Mutating a minibinder against a GFA family protein

The target is a GFA family protein from Hyphomicrobiales: MRIDGGCHCGAITFEADMDPDGVYVCNCTDCQVLSGSPYRIVIVVEADKVTLSGEPKIYMKTAESGRPREQTFCGECGAPIYSRGVGADAGMMALRWGLVTQRHDIKPVRKAWCRSEAPWLDELVRLPGNETA

The starting binder has 84 residues: GKEPTEELEEELQQAIQKYAFRWALKNDVSDKNEKADEVFEKVFERDIQIFPEGDLSAEEVAEKYLTDDDLEALVNYFFFGDIV

Backbone model:
Amino acid sequence: MRIDGGCHCGAITFEADMDPDGVYVCNCTDCQVLSGSPYRIVIVVEADKVTLSGEPKIYMKTAESGRPREQTFCGECGAPIYSRGVGADAGMMALRWGLVTQRHDIKPVRKAWCRSEAPWLDELVRLPGNETA
Amino acid sequence: GKEPTEELEEELQQAIQKYAFRWALKNDVSDKNEKADEVFEKVFERDIQIFPEGDLSAEEVAEKYLTDDDLEALVNYFFFGDIV
């Protein structure tokens, strides 16, 4: 499946080939802090199937395993772009779902880190809502 | 500055990472916390002896030497622990 996307200001863009089943929800506490949301949705793609333009900033984070991962974002608008391992771990990229033009056709198929999921997360679907603001 | 053998090992590990991901798209993966270091040792020991340029691809090495249990361990190592 061919996809395209970019940050909010347009300084960073990408195109990629993805598998529709390569889409995950992560509930880990690092993802909660880094996204400012109860979870994030990532699209896992082979790094050599991604073409990226622009210069994301890098926050180097130590993952749970003790291995480094690049957490990248747009330096102009702050939009998170992807994470990627280094060296031996650099074969895959985790693109941020919200940047993808086709995102409403792309749904997650698996959850990670359920043990740190917000305890009220299942209640979101029943909250009162407005059609507009 | 990386050593040439270190660069080859990293390239092989990246190719195995991609192979494990493609395998996980077609298979049910259990929530297992096995260490992948033992699996990489299986591949690297044989790769130094078997994986000269052009003789075997990373896919061919994985098919020949890795079991489904090894691939499940690699998927847990790469994706469910750290990929975010």

The site includes a hydrophobic patch at target Val44 and Met92, a loop from Gly87 to Gly91, and a polar, positively charged stretch at Ser65, Arg67 and Arg69. Target Tyr24, Arg110 and Trp113 offer further surface. The binder meets these mainly with its first helix and its C-terminal end.

All structures and binding changes here are computed predictions, not measurements. Each step mutates the parent, meaning the best binder so far.

Problem: Does isoleucine in place of Gln17, with arginine for Val29 and glutamine for Asp82, enhance binding? On the target, Gln17 hydrogen-bonds to the backbone of Asp89, Gly91 and Met92, Val29's backbone bonds to Arg110, and Asp82 engages Ser65 and Arg67.

Solution: No, it reduces predicted binding. Ile17 only rests against target Ala88, Arg29 brings a like charge near Arg110, and Gln82 loses the Ser65 bonds and Arg67 salt bridge. Any of these could contribute.

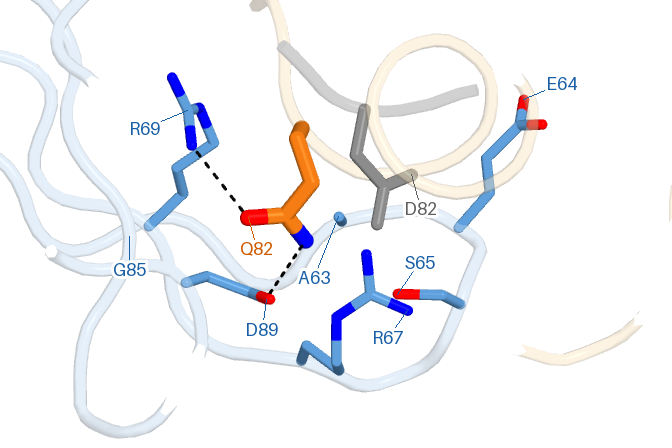
Glutamine in place of Asp82 near target Ser65, Arg67 and Arg69, with the old side chain gray, the new one orange and target residues blue. Throughout, dashed lines are the polar contacts of just the one model drawn; the text counts only contacts that most of the models share.

Problem: Does asparagine in place of both Gln14 and Asp82, with alanine for Leu25, weaken or strengthen the association? Gln14 lies along the target's Gly87 loop, Leu25 touches target Asp19 and Asp21, and Asp82 pairs with Arg67.

Solution: It weakens the modelled association. Asn82 still bonds to target Ser65 but, being neutral, cannot form the salt bridge. The shorter Asn14 and Ala25 also cover less surface, so charge may be only part of the reason.

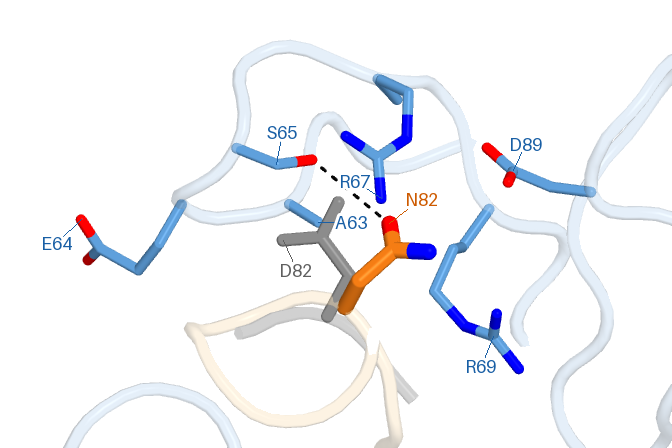
Asparagine in place of Asp82, near target Ser65 and Arg67.

Problem: Explain what leucine in place of Lys18, tyrosine for Asp82 and glutamate for Ile83 do to binding. Lys18 and Asp82 form salt bridges with target Asp48 and Arg67, while Ile83 sits against target Val44.

Solution: They greatly impair predicted binding, and no reliable pose emerges. Removing two charge pairs while putting an acid at a hydrophobic contact is a plausible cause.

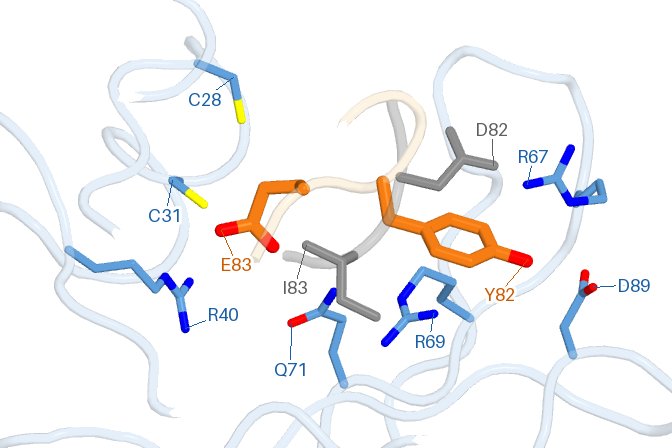
Glutamate in place of Ile83 and tyrosine in place of Asp82, overlaid on the parent's pose near target Arg40, Arg67 and Arg69.

Problem: Does leucine in place of Phe40, with glutamate for Lys42, aspartate for Gly81 and isoleucine for Asp82, enhance binding? The first two make no lasting target contact, Gly81 grazes target Glu64 and Trp113, and Asp82 holds Ser65 and Arg67.

Solution: Yes, it enhances predicted binding, and all four mutations enter the parent. Asp81 takes over the bonds to target Ser65 and Arg67, while Ile82 settles against Val44 and Met92. The binder's tail appears to shift by one residue, keeping an acid at the basic stretch and a hydrophobic group on the patch, though no single mutation can take the credit.

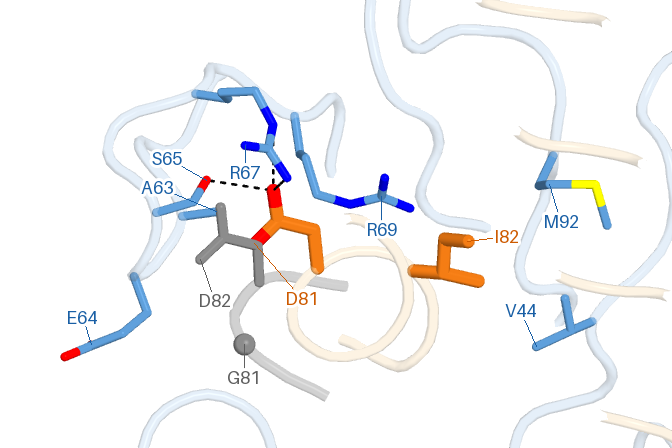
Aspartate in place of Gly81 and isoleucine in place of Asp82 near target Val44, Arg67 and Met92, with the old binder overlaid on the new pose.

Problem: Does lysine in place of both Gln13 and Arg22, with methionine for Asn27, weaken or strengthen the association? Gln13 bonds to target Asp89, Arg22 pairs with target Glu46, and Asn27's backbone bonds to target Arg110.

Solution: It sharply weakens the computed association, leaving the binder's placement uncertain. Lysine could in principle pair with either acid, so the old contacts do not explain a loss this large.

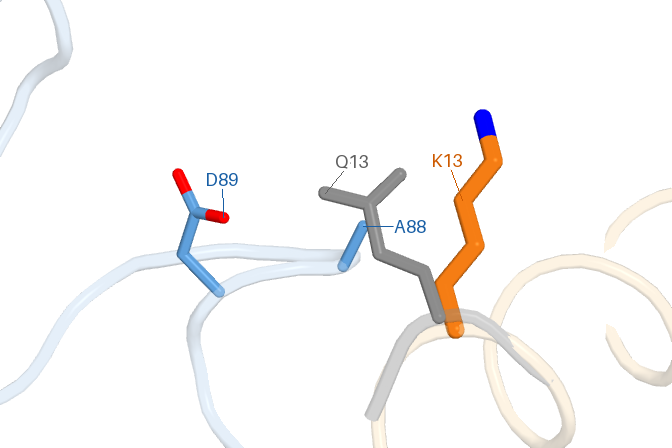
Lysine in place of Gln13, beside target Ala88 and Asp89.

Problem: Explain what asparagine in place of Gln14, lysine for Arg22, serine for Asp28 and tryptophan for Phe79 do to binding. Their respective target partners are the Gly87 loop, Glu46, Arg110 and Tyr24.

Solution: They severely impair modelled binding. Lys22 keeps its salt bridge and Trp79 touches target Tyr24 and Arg110, but Ser28 loses the Arg110 salt bridge and Asn14 covers less of the loop. Those losses may outweigh the larger ring's added contact.

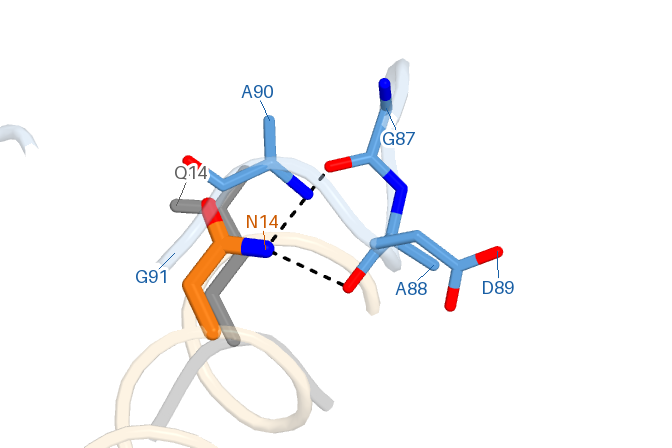
Asparagine in place of Gln14, along target Gly87 to Gly91.

Problem: Does alanine in place of Leu25, with glutamate for Asp55 and glycine for Asp81, enhance binding? Leu25 touches target Asp19 and Asp21, Asp55 has no regular partner, and Asp81 holds target Ser65 and Arg67.

Solution: No, it greatly reduces predicted binding. Gly81 keeps only a backbone bond to target Arg69, binder Ile82 leaves Val44, and Ala25 loses Asp19. Removing the acid probably matters most, and a new salt bridge from binder Lys26 to target Asp19 does not compensate.

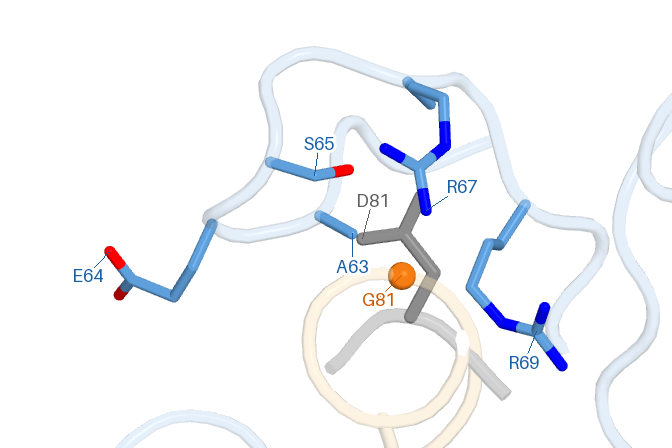
Glycine in place of Asp81, near target Ser65, Arg67 and Arg69.

Problem: Does asparagine in place of Gln17, with phenylalanine for Ala24, arginine for Tyr77 and tryptophan for Ile82, weaken or strengthen the association? On the target, Gln17 bonds to the loop backbone, Ala24 skims Arg110, Tyr77 bonds to Arg67, and Ile82 covers Val44 and Met92.

Solution: It does neither in the prediction, so the parent stays. Asn17 loses the loop bonds and Arg77 faces a like charge, but Phe24 gains contact with target Tyr24 and Arg110, and Trp82 still covers the patch. Gains and losses may cancel.

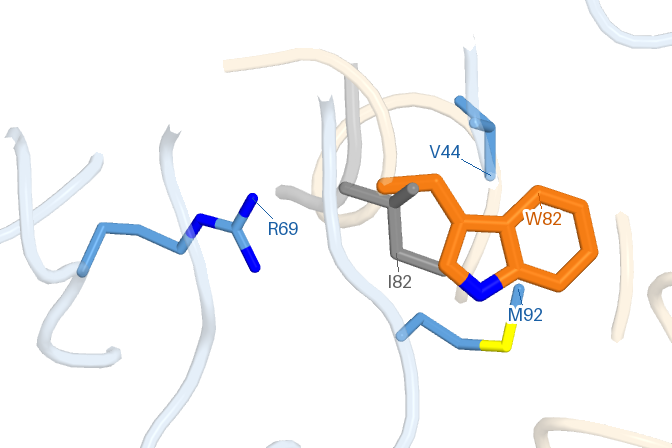
Tryptophan in place of Ile82, near target Val44, Arg69 and Met92.

Problem: Explain what isoleucine in place of Gln13, methionine for Gln17 and asparagine for Asp28 do to binding. Both glutamines hydrogen-bond to the target loop, and Asp28 pairs with target Arg110.

Solution: They impair computed binding. Ile13 retains only target Ala88, Met17 finds no stable contact, and Asn28 merely brushes Arg110. The likely cost is the loss of hydrogen bonds and a salt bridge that these side chains cannot reproduce.

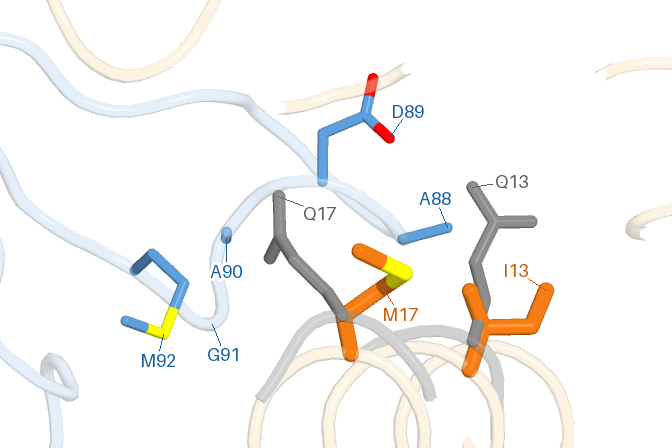
Methionine in place of Gln17 and isoleucine in place of Gln13, beside target Ala88 to Met92.

Problem: Does tyrosine in place of Gln13, with leucine for Gln17 and histidine for Arg22, enhance binding? Gln13 bonds to target Asp89, Gln17 to the loop backbone, and Arg22 pairs with target Glu46.

Solution: No, binding is predicted to fall. Tyr13 preserves the Asp89 bond, but Leu17 only touches target Met92 and His22 trades a salt bridge for a hydrogen bond. Binder Gln14 also loses its bond to Gly87, suggesting a looser hold on the loop.

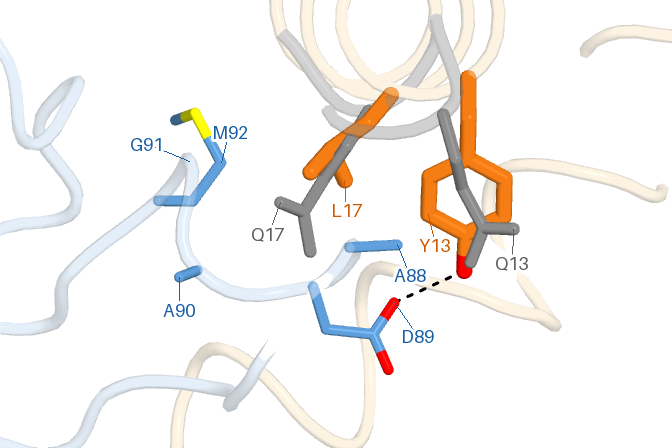
Leucine in place of Gln17 and tyrosine in place of Gln13, near target Asp89, Gly91 and Met92.

Problem: Does lysine in place of Glu53, with histidine for Asn76 and aspartate for Ile82, weaken or strengthen the association? Only Ile82 consistently meets the target, at Val44, Met92 and Arg69.

Solution: Neither, as modelled binding is about the same, and the parent is kept. Asp82 engages target Ser65 and Arg67, as it does in the starting design. The tail seems able to slip back to its earlier alignment, which could explain why an acid is tolerated here.

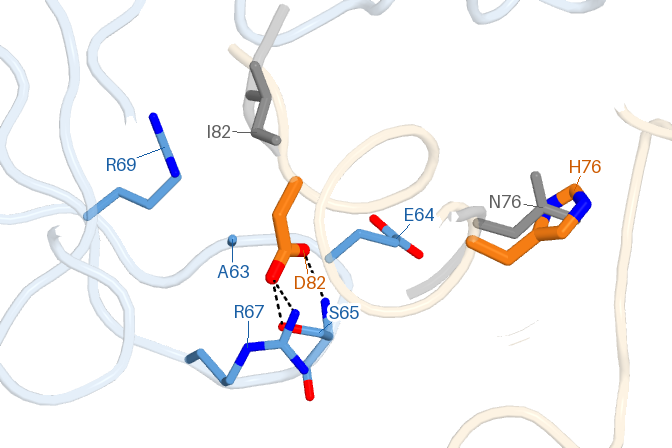
Aspartate in place of Ile82 and histidine in place of Asn76, with target Ser65 and Arg67 and the old binder overlaid on the new pose.

Problem: Explain what lysine in place of Phe21, leucine for Phe78 and valine for Asp81 do to binding. Phe21 nestles against target Tyr24, Val44 and Met92, Phe78 grazes target Arg67 and Asp89, and Asp81 holds Ser65 and Arg67.

Solution: They drastically impair predicted binding, with no dependable pose. A charge at the hydrophobic patch and a nonpolar group at the basic stretch are both probable mismatches.

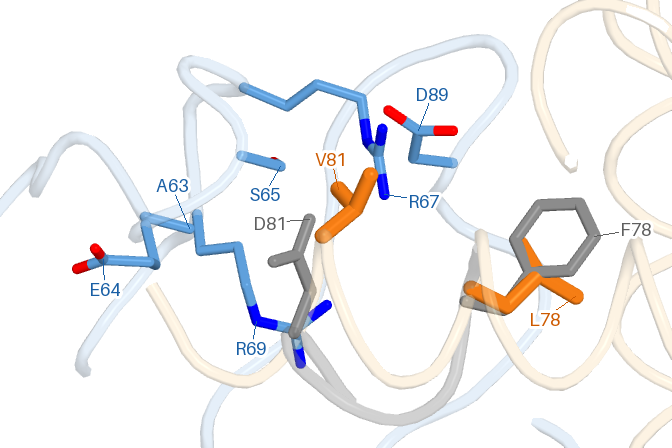
Valine in place of Asp81 and leucine in place of Phe78, overlaid on the parent's pose near target Ser65, Arg67 and Asp89.

Problem: Does valine in place of Tyr19, with lysine for Gln49 and proline for Phe80, enhance binding? Phe80 leans on target Trp113, while the others have no persistent target contact.

Solution: Yes, it enhances computed binding, and this variant becomes the parent. Pro80 keeps the Trp113 contact and adds a backbone hydrogen bond, and binder Ile83 now reaches Trp113 too. Proline's restricted backbone may help shape the tail, although Val19 and Lys49 could contribute from outside the interface.

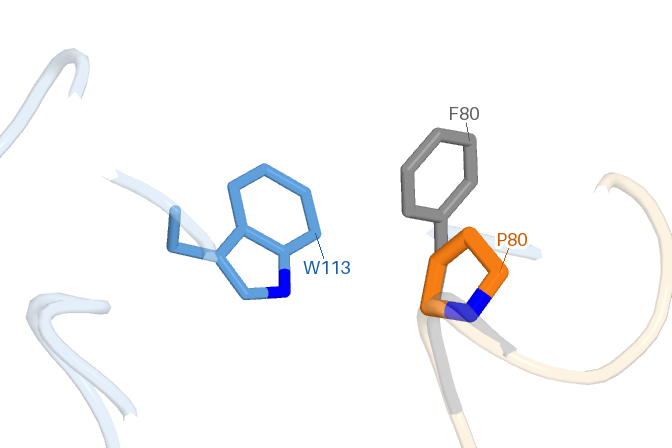
Proline in place of Phe80, beside target Trp113.

Problem: Does lysine in place of Glu6, with phenylalanine for Trp23 and methionine for Pro52, weaken or strengthen the association? None of the three is in regular contact with the target.

Solution: It strengthens the predicted association, and all three are carried forward. The new residues also stay off the target, while binder Ile82 picks up a backbone bond to Arg69. The contacts give no clear explanation, and an effect on the binder's own fold is possible.

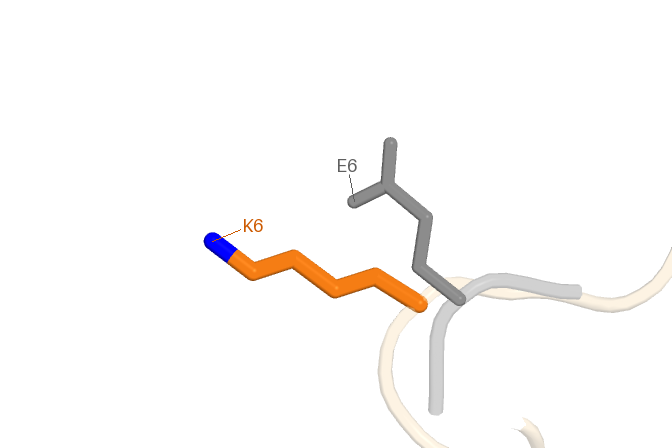
Lysine in place of Glu6, with no target residue close enough to draw.

Problem: Explain what histidine in place of Gln13, asparagine for Asp81 and glycine for Ile83 do to binding. On the target, Gln13 bonds to Asp89, Asp81 pairs with Arg67, and Ile83 lies against Tyr24, Ala112 and Trp113.

Solution: They impair modelled binding. His13 still bonds to target Asp89 and Asn81 to Ser65, but the Arg67 salt bridge disappears and Gly83 has no side chain to pack. Those two losses are the likeliest causes.

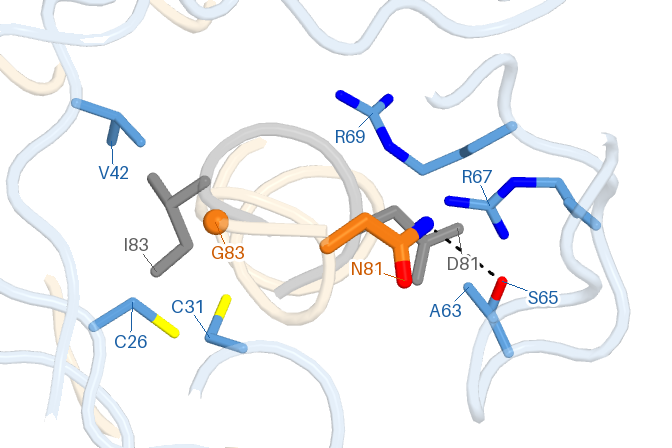
Glycine in place of Ile83 and asparagine in place of Asp81, near target Val42, Ser65 and Arg67.

Problem: Does proline in place of Asp31, with asparagine for both Asp81 and Ile82, enhance binding? Asp31 has no settled target partner, Asp81 holds the target's basic stretch, and Ile82 covers its hydrophobic patch.

Solution: No, it reduces expected binding. Asn81 only skims target Ser65 and its neighbours, Asn82 keeps just a backbone bond to Arg69, and Pro31 stays off the target. Losing the charge pair and the hydrophobic contact together probably explains the drop.

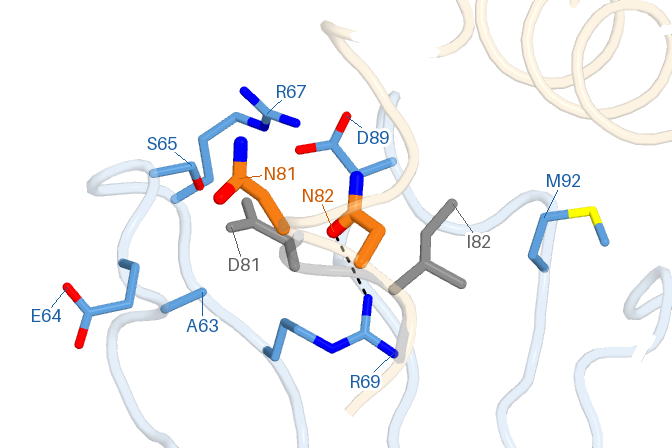
Asparagine in place of both Asp81 and Ile82, near target Ser65, Arg67 and Met92.

The best design comes from the step that introduces Lys6, Phe23 and Met52. It also inherits Val19, Leu40, Glu42, Lys49, Pro80, Asp81 and Ile82, and is predicted to bind far better than the start, with a confidently modelled interface.

Its sequence is: GKEPTKELEEELQQAIQKVAFRFALKNDVSDKNEKADEVLEEVFERDIKIFMEGDLSAEEVAEKYLTDDDLEALVNYFFPDIIV

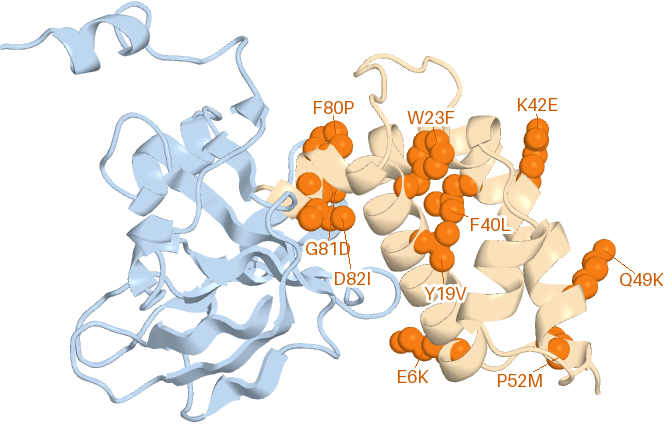
The final complex, with the target pale blue, the binder pale orange and side chains that differ from the start as orange spheres.

Against this target, the predictions favor an aspartate in the binder's tail that reaches target Ser65 and Arg67. It can sit at position 81 or 82, and every variant left without one fares worse, even with a similar amide in its place. In the best arrangement, Asp81 is flanked by nonpolar residues: Pro80 and Ile83 against target Trp113, and Ile82 on target Val44 and Met92.

On the binder's first helix, the predictions favor hydrophobic Phe21 over that same patch and glutamines at 13, 14 and 17 for hydrogen bonds to the target loop. Binder Lys18, Arg22 and Asp28 supply opposite charges to target Asp48, Glu46 and Arg110. Because the mutations come in groups, each preference is an inference, but the predictions argue against a nonpolar residue at 17, a charge at 21, an acid or glycine at 83, and a neutral residue at 28 or in place of the tail's aspartate.